Biochemist: A phenylalanine, one residue from the target's C terminus, stands out in a site of leucines and arginines. The target is a thioredoxin protein from Alphaproteobacteria, possibly just one domain of it, and the binder is an antibody Fv.

The target sequence is: MLKKLDQIEEARKLGDPVALERELAANPDNHEARLKLAKILNVEGRRDEAAEHLLQIMRKDRAFDDDGARRQLLQFFEVWGFKDPATVAARRKLSAMLFS

The starting design is: VH: EVQLVQSGAEVKKPGASVKVSCKASGYNIFLYGTHWVRQAPGQGLEWIGYIMLAAMKTTYRRKFQGRVTMTADTSTSTVYMELSSLRSEDTAVYYCARGKVHRGRFYFDYWGQGTLVTVSS VL: DVQVTQSPSSLSASVGDRVTITCRSSQSLLSSNGKNYASWYLHKPGKAPQLLIYETSKRASGVPDRFSGSGSGTDFTLTISSLQPEDFATYYCQQSYGGLVTFGQGTKVEIK

Predicted structure:
């Protein structure tokens, strides 16, 4: 509950998801905008989409924000639960990305 | 500051088990592999296996399968390696190391200080 | 199992010498994405191993410029361009295959 409230509070500071989506259409490699969008999508309950944006950052720039995408993904897992279908799917995709 | 601190030296009899701990600070052990490597007296480095929770991976070299178990406790930031059915050949310094991976290729950027395990009758 | 062999097993050299150590696997370790890498470690008695080179040629943080790595496929090389007194140690190469890790047997560098 407290971790979920922290995520909601953080997402409210990140701005308009429509504006972020427009920014990403213009520059798909804007990792900061993608990270912000993932946090907003998570609060909206769109877990698979949120995870996919973080995985996209990891595919293109594994060192971005000192592995910040990985750390953010773990924060999502802590709220979703480690048996949640979105958590299991994201961990499988992460494994495939790292070991192929 | 990344740091790996291992439990102290152990003396065991043949047939016993040993459980070595590796406490990490400065990163989250869920997100990186923790590898175990040993060095017997007069020998080189020998890789044992690893655990990486984020990727749902635990892998052991065949020679150790059936005798080694690696577990992690994220609440204490500690990884454990347990080796059972000890023999005198298992006398070695055991290291834990943080593993990074790229396209299935590993390297170990931070290492624990080592734990001497002595197996003698 | 794949064996990784270093040459030489030991050598004696003077401060200032150029030292070259090679590392070869017994079979190709190429993955489906067509690349293999080696990493190199320095190990002194009573100390933890220290990463020198990763992904074949990239120096780890804080590693002096005199250390360099090269190679591809099954054959990799560590070069120390000008040996210093603190470089007396055993050096290990490390390669990966099929989710497994193999170290070479080590090369002991002794100062004359």

Structural biologist: Every structure and outcome here is computed, and nothing comes from a binding measurement. Numbering runs sequentially along each chain, without an antibody scheme, so that phenylalanine is target F99. Each trial mutates the running best, initially the starting design, and is compared with it.

Biochemist: Do heavy-chain M56->D and K57->M together improve, impair or maintain binding?

Structural biologist: They likely impair it, and the predicted loss is large. In CDR-H2, M56 rests against target R91 and R92, and K57 against target F99. The variant has no dependable pose, so I cannot describe its contacts or divide the blame between the mutations.

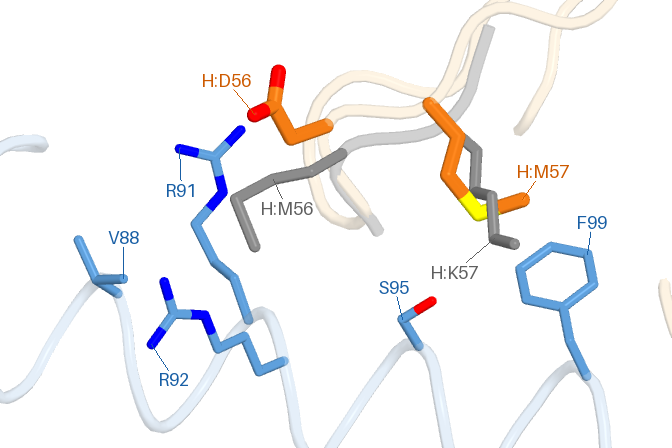
Heavy-chain M56->D and K57->M, overlaid on the earlier pose, with old side chains gray, new ones orange, and target V88, R91, R92, S95 and F99 blue. Each close-up shows one of several predicted models, with close polar atoms joined by dashes; some don't hold up in repeat predictions, and the text doesn't count them.

Biochemist: For heavy-chain A54->D with R103->Y, which way does binding move?

Structural biologist: Downward, by prediction. A54 in CDR-H2 only grazes target R91 and L94, while R103 in CDR-H3 makes a backbone-to-backbone hydrogen bond with target L98. The variant cannot be placed reliably. A carboxylate may be unwelcome beside a leucine, but the tyrosine could also be responsible.

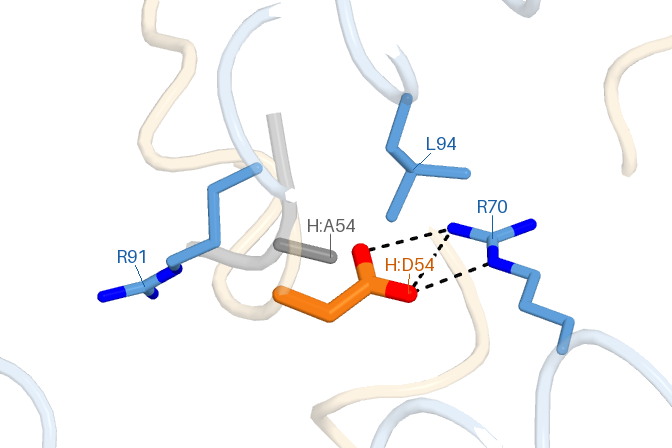
Heavy-chain A54->D beside target R70, R91 and L94.

Biochemist: Would a variant with heavy-chain F30->K and R103->F bind more weakly than the running best, or more strongly?

Structural biologist: Much more weakly, the prediction says. F30 in CDR-H1 nestles among target L74, F77, F82 and R91, and heavy-chain R103 holds the backbone of target L98. No convincing pose emerges afterward. Putting a charge into that largely oily patch is plausibly costly, although this trial does not isolate it.

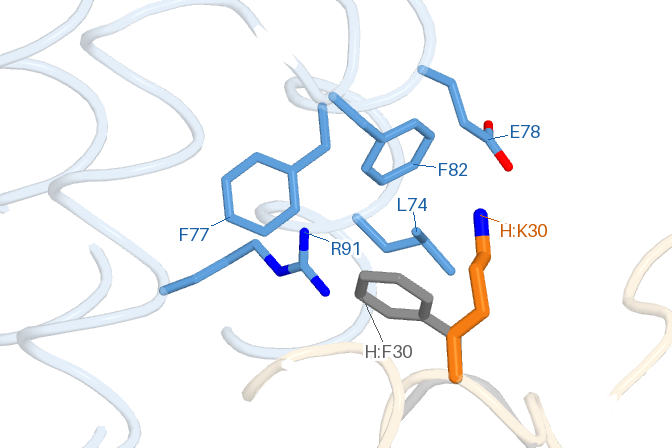
Heavy-chain F30->K, overlaid on the earlier pose, near target L74, F77, F82 and R91.

Biochemist: Would heavy-chain L53->Y make a stronger or a weaker candidate?

Structural biologist: A far weaker one, as modelled. L53 in CDR-H2 hydrogen-bonds to target R91 through its backbone, and the variant's placement is uncertain. Tyrosine has the same backbone, so that contact does not explain the loss. Perhaps the larger ring distorts the loop.

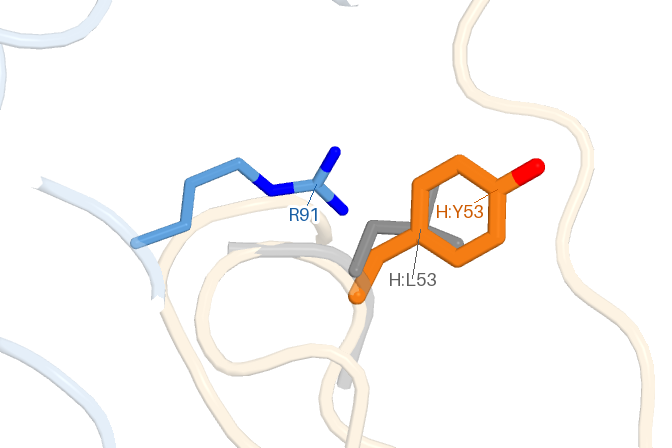
Heavy-chain L53->Y beside target R91.

Biochemist: Does heavy-chain A55->I turn this into a better or a worse binder?

Structural biologist: A much worse predicted binder. A55 lies against target S95 and F99, with a hydrogen bond from its backbone to that serine. With isoleucine there is no trustworthy pose. I infer that CDR-H2 comes too close to the helix here to admit a branched side chain.

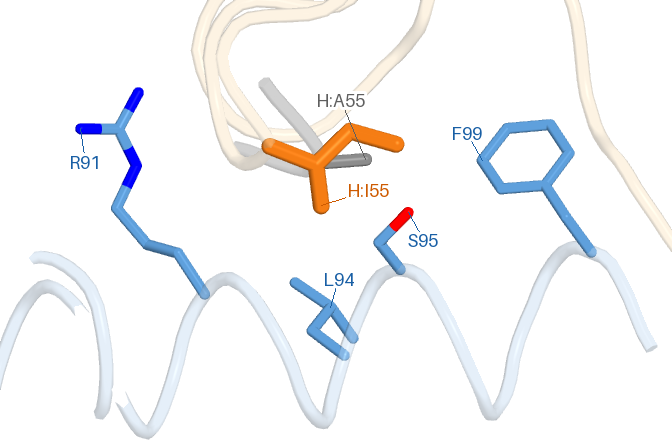
Heavy-chain A55->I, overlaid on the earlier pose, near target R91, L94, S95 and F99.

Biochemist: Can heavy-chain Y32->K with M56->D be regarded as beneficial for engaging the target?

Structural biologist: No, the pair is predicted to be detrimental. Y32 in CDR-H1 hydrogen-bonds to target D67, and heavy-chain M56 touches target R91 and R92. On paper, each new charge faces an opposite one, yet the variant finds no clear position. Matching charges appears insufficient, though the two effects cannot be separated here.

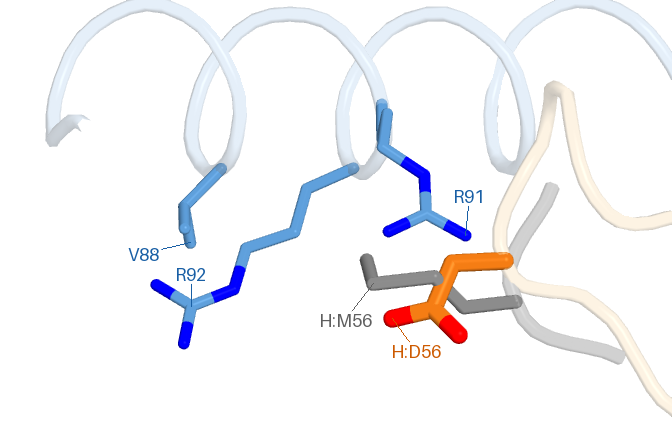
Heavy-chain M56->D beside target V88, R91 and R92.

Biochemist: Estimate whether heavy-chain F30->M alone improves, impairs or maintains binding.

Structural biologist: It is expected to impair binding severely. Methionine is hydrophobic too, but no reliable arrangement replaces the ring's contacts with target L74, F77, F82 and R91. Together with the lysine variant, this suggests that the patch prefers a flat, rigid aromatic group to a flexible chain.

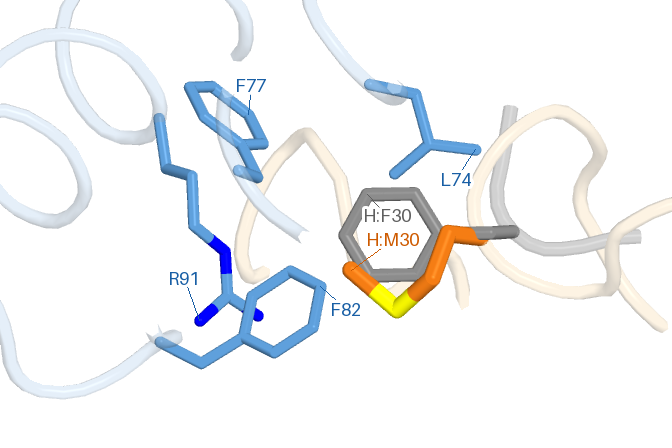
Heavy-chain F30->M among target L74, F77, F82 and R91.

Biochemist: In which direction, if any, does heavy-chain F106->Y shift binding?

Structural biologist: Sharply downward in the prediction. F106 in CDR-H3 leans on target F99, and the tyrosine variant cannot be positioned with confidence. The only addition is a hydroxyl, which may land where it has no room or no hydrogen-bonding partner.

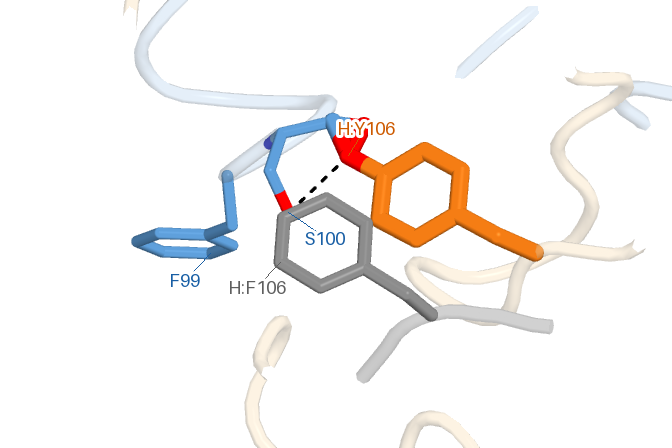
Heavy-chain F106->Y beside target F99 and S100.

Biochemist: Would heavy-chain V101->Y give weaker or stronger binding than the running best?

Structural biologist: Far weaker, as computed. V101 in CDR-H3 fits against target L98 and F99, whereas the variant's pose is unresolved. A compact side chain probably suits this space better than a long aromatic one. The starting design is still the running best.

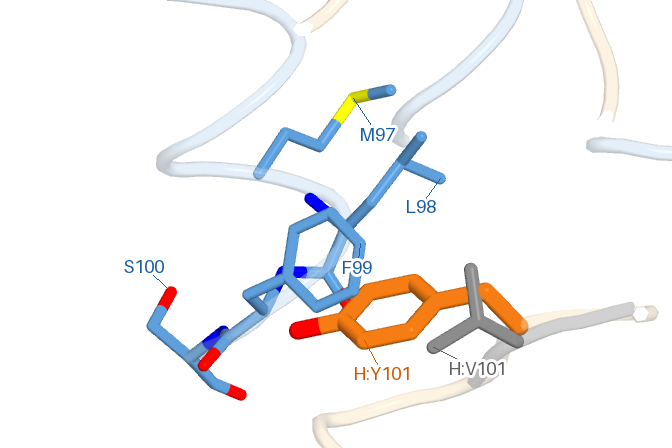
Heavy-chain V101->Y, overlaid on the earlier pose, near target M97, L98, F99 and S100.

Biochemist: Is heavy-chain M56->D with H102->W a stronger or a weaker candidate?

Structural biologist: Stronger, it seems from the prediction, and both mutations enter the running best. H102 in CDR-H3 touches only target R62, while tryptophan also reaches target M97 and L98. Heavy-chain D56 gives up methionine's contact with target R92 but stays against target R91 and forms a salt bridge with it. Heavy-chain F30 loses touch with that arginine. Broader hydrophobic coverage and the charge pair could each help, so neither gets sole credit.

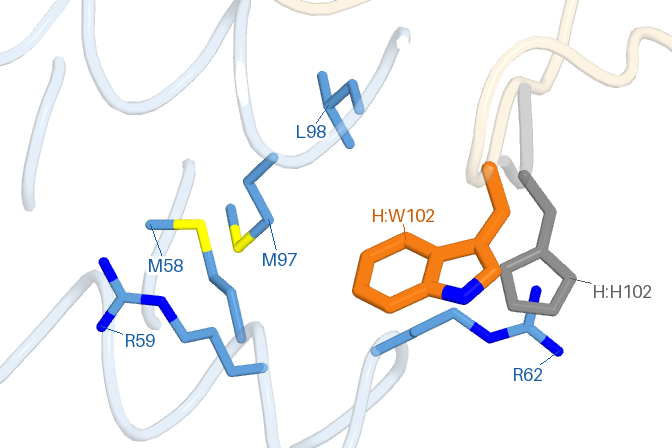
Heavy-chain H102->W among target M58, R59, R62, M97 and L98.

Biochemist: Do heavy-chain D56->W and W102->V make that design a better or a worse binder?

Structural biologist: A worse one, by prediction. W56 lies against target V88, R91 and R92 but cannot keep the salt bridge, and V102 merely brushes target R62 and L98. Heavy-chain F30 regains target R91. Meanwhile, target R62 loses its salt bridge with light-chain E55, along with its proximity to the like-charged light-chain K58. The added contacts apparently fail to repay what is lost.

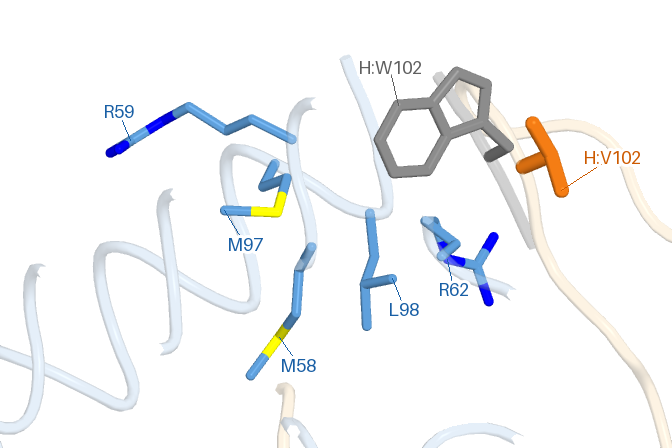
Heavy-chain W102->V among target M58, R59, R62, M97 and L98.

Biochemist: Is heavy-chain K57->N beneficial for engagement?

Structural biologist: No, it is computed to be highly detrimental. K57 lies along target F99, and with asparagine no credible pose remains. Lysine can offer an aromatic ring both a hydrocarbon stem and a positive charge. Neither asparagine nor the earlier methionine supplies both, which may be the reason, although the methionine comes with a second mutation.

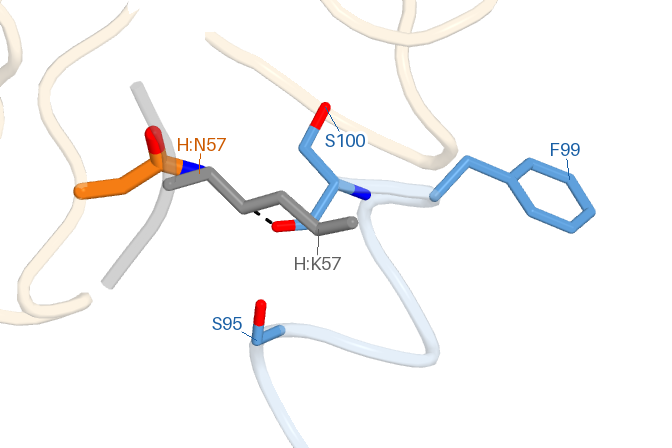
Heavy-chain K57->N beside target S95, F99 and S100.

Biochemist: Does heavy-chain D109->N improve, impair or maintain binding?

Structural biologist: It likely impairs it, going by the prediction. Neither residue at this CDR-H3 position keeps in contact with the target. The variant even gains interactions elsewhere: heavy-chain A54 hydrogen-bonds through its backbone to target R91, heavy-chain K100 forms a salt bridge with target D67, and heavy-chain W102 meets target R59. The contacts do not explain this result.

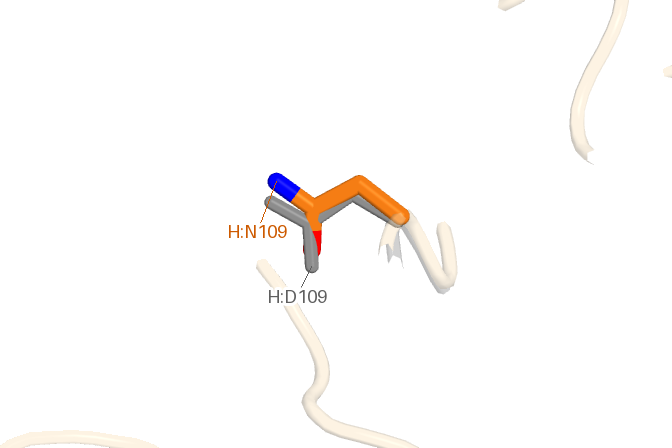
Heavy-chain D109->N, with no target residue near enough to be drawn.

Biochemist: For light-chain E55->L, what is the direction of any change?

Structural biologist: Downward: predicted binding deteriorates. E55 in CDR-L2 forms a salt bridge with target R62, while leucine makes no lasting contact. Heavy-chain W102 also comes away from target M97 and L98, and light-chain K58 no longer sits near target R62. The glutamate may hold that arginine in a position that helps seat the tryptophan.

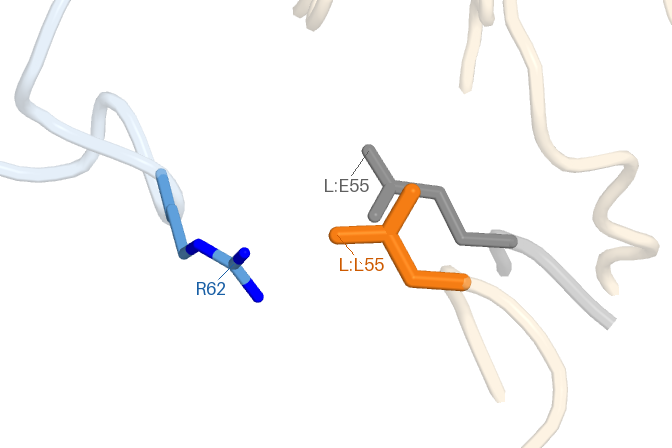
Light-chain E55->L beside target R62.

Biochemist: Would the heavy-chain F106->W variant bind more weakly or more strongly than the running best?

Structural biologist: More strongly, as modelled, so it is carried forward. Both rings rest on target F99, and no new partner appears. The broader indole may simply cover it better. That makes bulk alone an unlikely explanation for the tyrosine result, and points instead toward the placement of its hydroxyl.

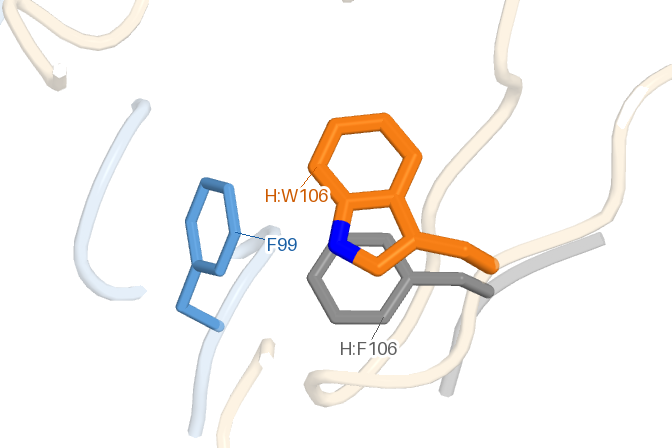
Heavy-chain F106->W beside target F99.

Biochemist: Would heavy-chain A54->L be a stronger or a weaker candidate?

Structural biologist: A stronger one in the prediction, and it joins the running best. Where alanine skims target R91 and L94, leucine presses against target R70 and L94 and hydrogen-bonds through its backbone to target R91. In exchange, heavy-chain F30 loses target F77, and heavy-chain D56 loses its salt bridge. Filling this space with a nonpolar group seems to outweigh both losses, which is compatible with the poorer showing of the pair containing aspartate here.

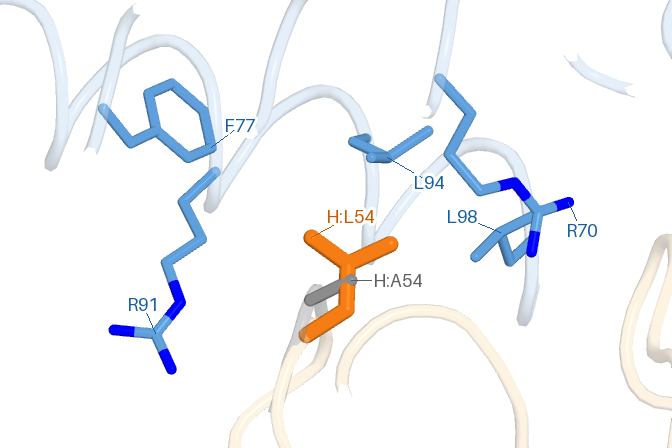
Heavy-chain A54->L among target R70, F77, R91, L94 and L98.

Biochemist: Do heavy-chain K100->R and R103->Q yield a better or a worse binder?

Structural biologist: Neither; predicted binding stays comparable, and the running best is unchanged. In that design heavy-chain K100 has a salt bridge with target D67. Arginine keeps it but approaches the like-charged target R70. Heavy-chain Q103 preserves the backbone pairing with target L98 and the contact with target S100, while dropping a hydrogen bond to that serine's backbone. The main interactions survive, which may explain the tie, though opposing effects could also cancel.

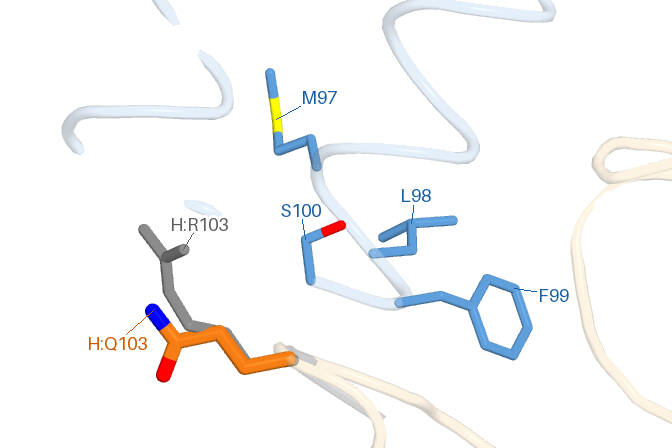
Heavy-chain R103->Q near target M97, L98, F99 and S100.

Biochemist: Can heavy-chain L31->V with Y50->H be counted as beneficial?

Structural biologist: No, the expected effect is detrimental. L31 in CDR-H1 spans target R70, R71 and L74, and its backbone hydrogen-bonds to target R70. Valine only leans on that arginine, without the hydrogen bond. At heavy-chain position 50, tyrosine and histidine alike scarcely reach target F99. Valine's shorter reach is a plausible cause, but it is not tested alone.

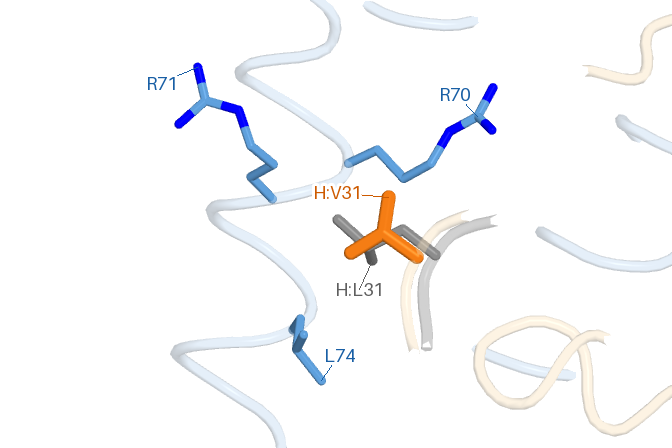
Heavy-chain L31->V beside target R70, R71 and L74.

Biochemist: Which design is best overall?

Structural biologist: The one carrying heavy-chain A54->L, M56->D, H102->W and F106->W, with the light chain unchanged. It is predicted to bind far better than the start, with moderate confidence in the modelled interface.

Its sequence is: VH: EVQLVQSGAEVKKPGASVKVSCKASGYNIFLYGTHWVRQAPGQGLEWIGYIMLLADKTTYRRKFQGRVTMTADTSTSTVYMELSSLRSEDTAVYYCARGKVWRGRWYFDYWGQGTLVTVSS VL: DVQVTQSPSSLSASVGDRVTITCRSSQSLLSSNGKNYASWYLHKPGKAPQLLIYETSKRASGVPDRFSGSGSGTDFTLTISSLQPEDFATYYCQQSYGGLVTFGQGTKVEIK

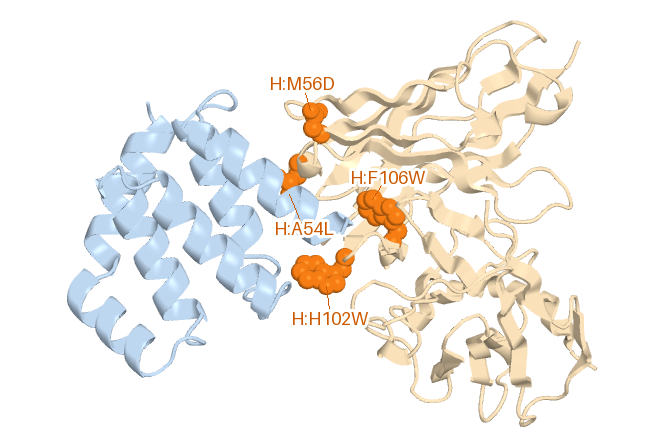
The whole final complex, with the target pale blue, the binder pale orange and the side chains that differ from the start as orange spheres.

Biochemist: What does this target want from a binder?

Structural biologist: The predictions favor close hydrophobic coverage of its C-terminal helix. Target F99 is surrounded by heavy-chain M52, a small A55, a long, positive K57, a compact V101 and a broad W106. Heavy-chain L54 fills the space by target L94. Heavy-chain W102 covers target R62, M97 and L98, though its benefit is seen only alongside heavy-chain D56, whose salt bridge does not persist. Heavy-chain R103 and G104 hold target L98 through their backbones.

On the neighboring surface, the predictions favor aromatic heavy-chain F30 against target L74 and F82, and probably the full reach of heavy-chain L31. Charged target residues have polar partners: light-chain E55 for target R62, and heavy-chain Y32 and K100 for target D67.

They argue against tyrosine at heavy-chain 53, 101 or 106, isoleucine at heavy-chain 55, a flexible chain at heavy-chain 30, and neutral replacements for heavy-chain K57, heavy-chain D109 or light-chain E55. Overall, they favor adding nonpolar bulk where there seems to be room, while keeping small residues where the loops already lie close to the helix.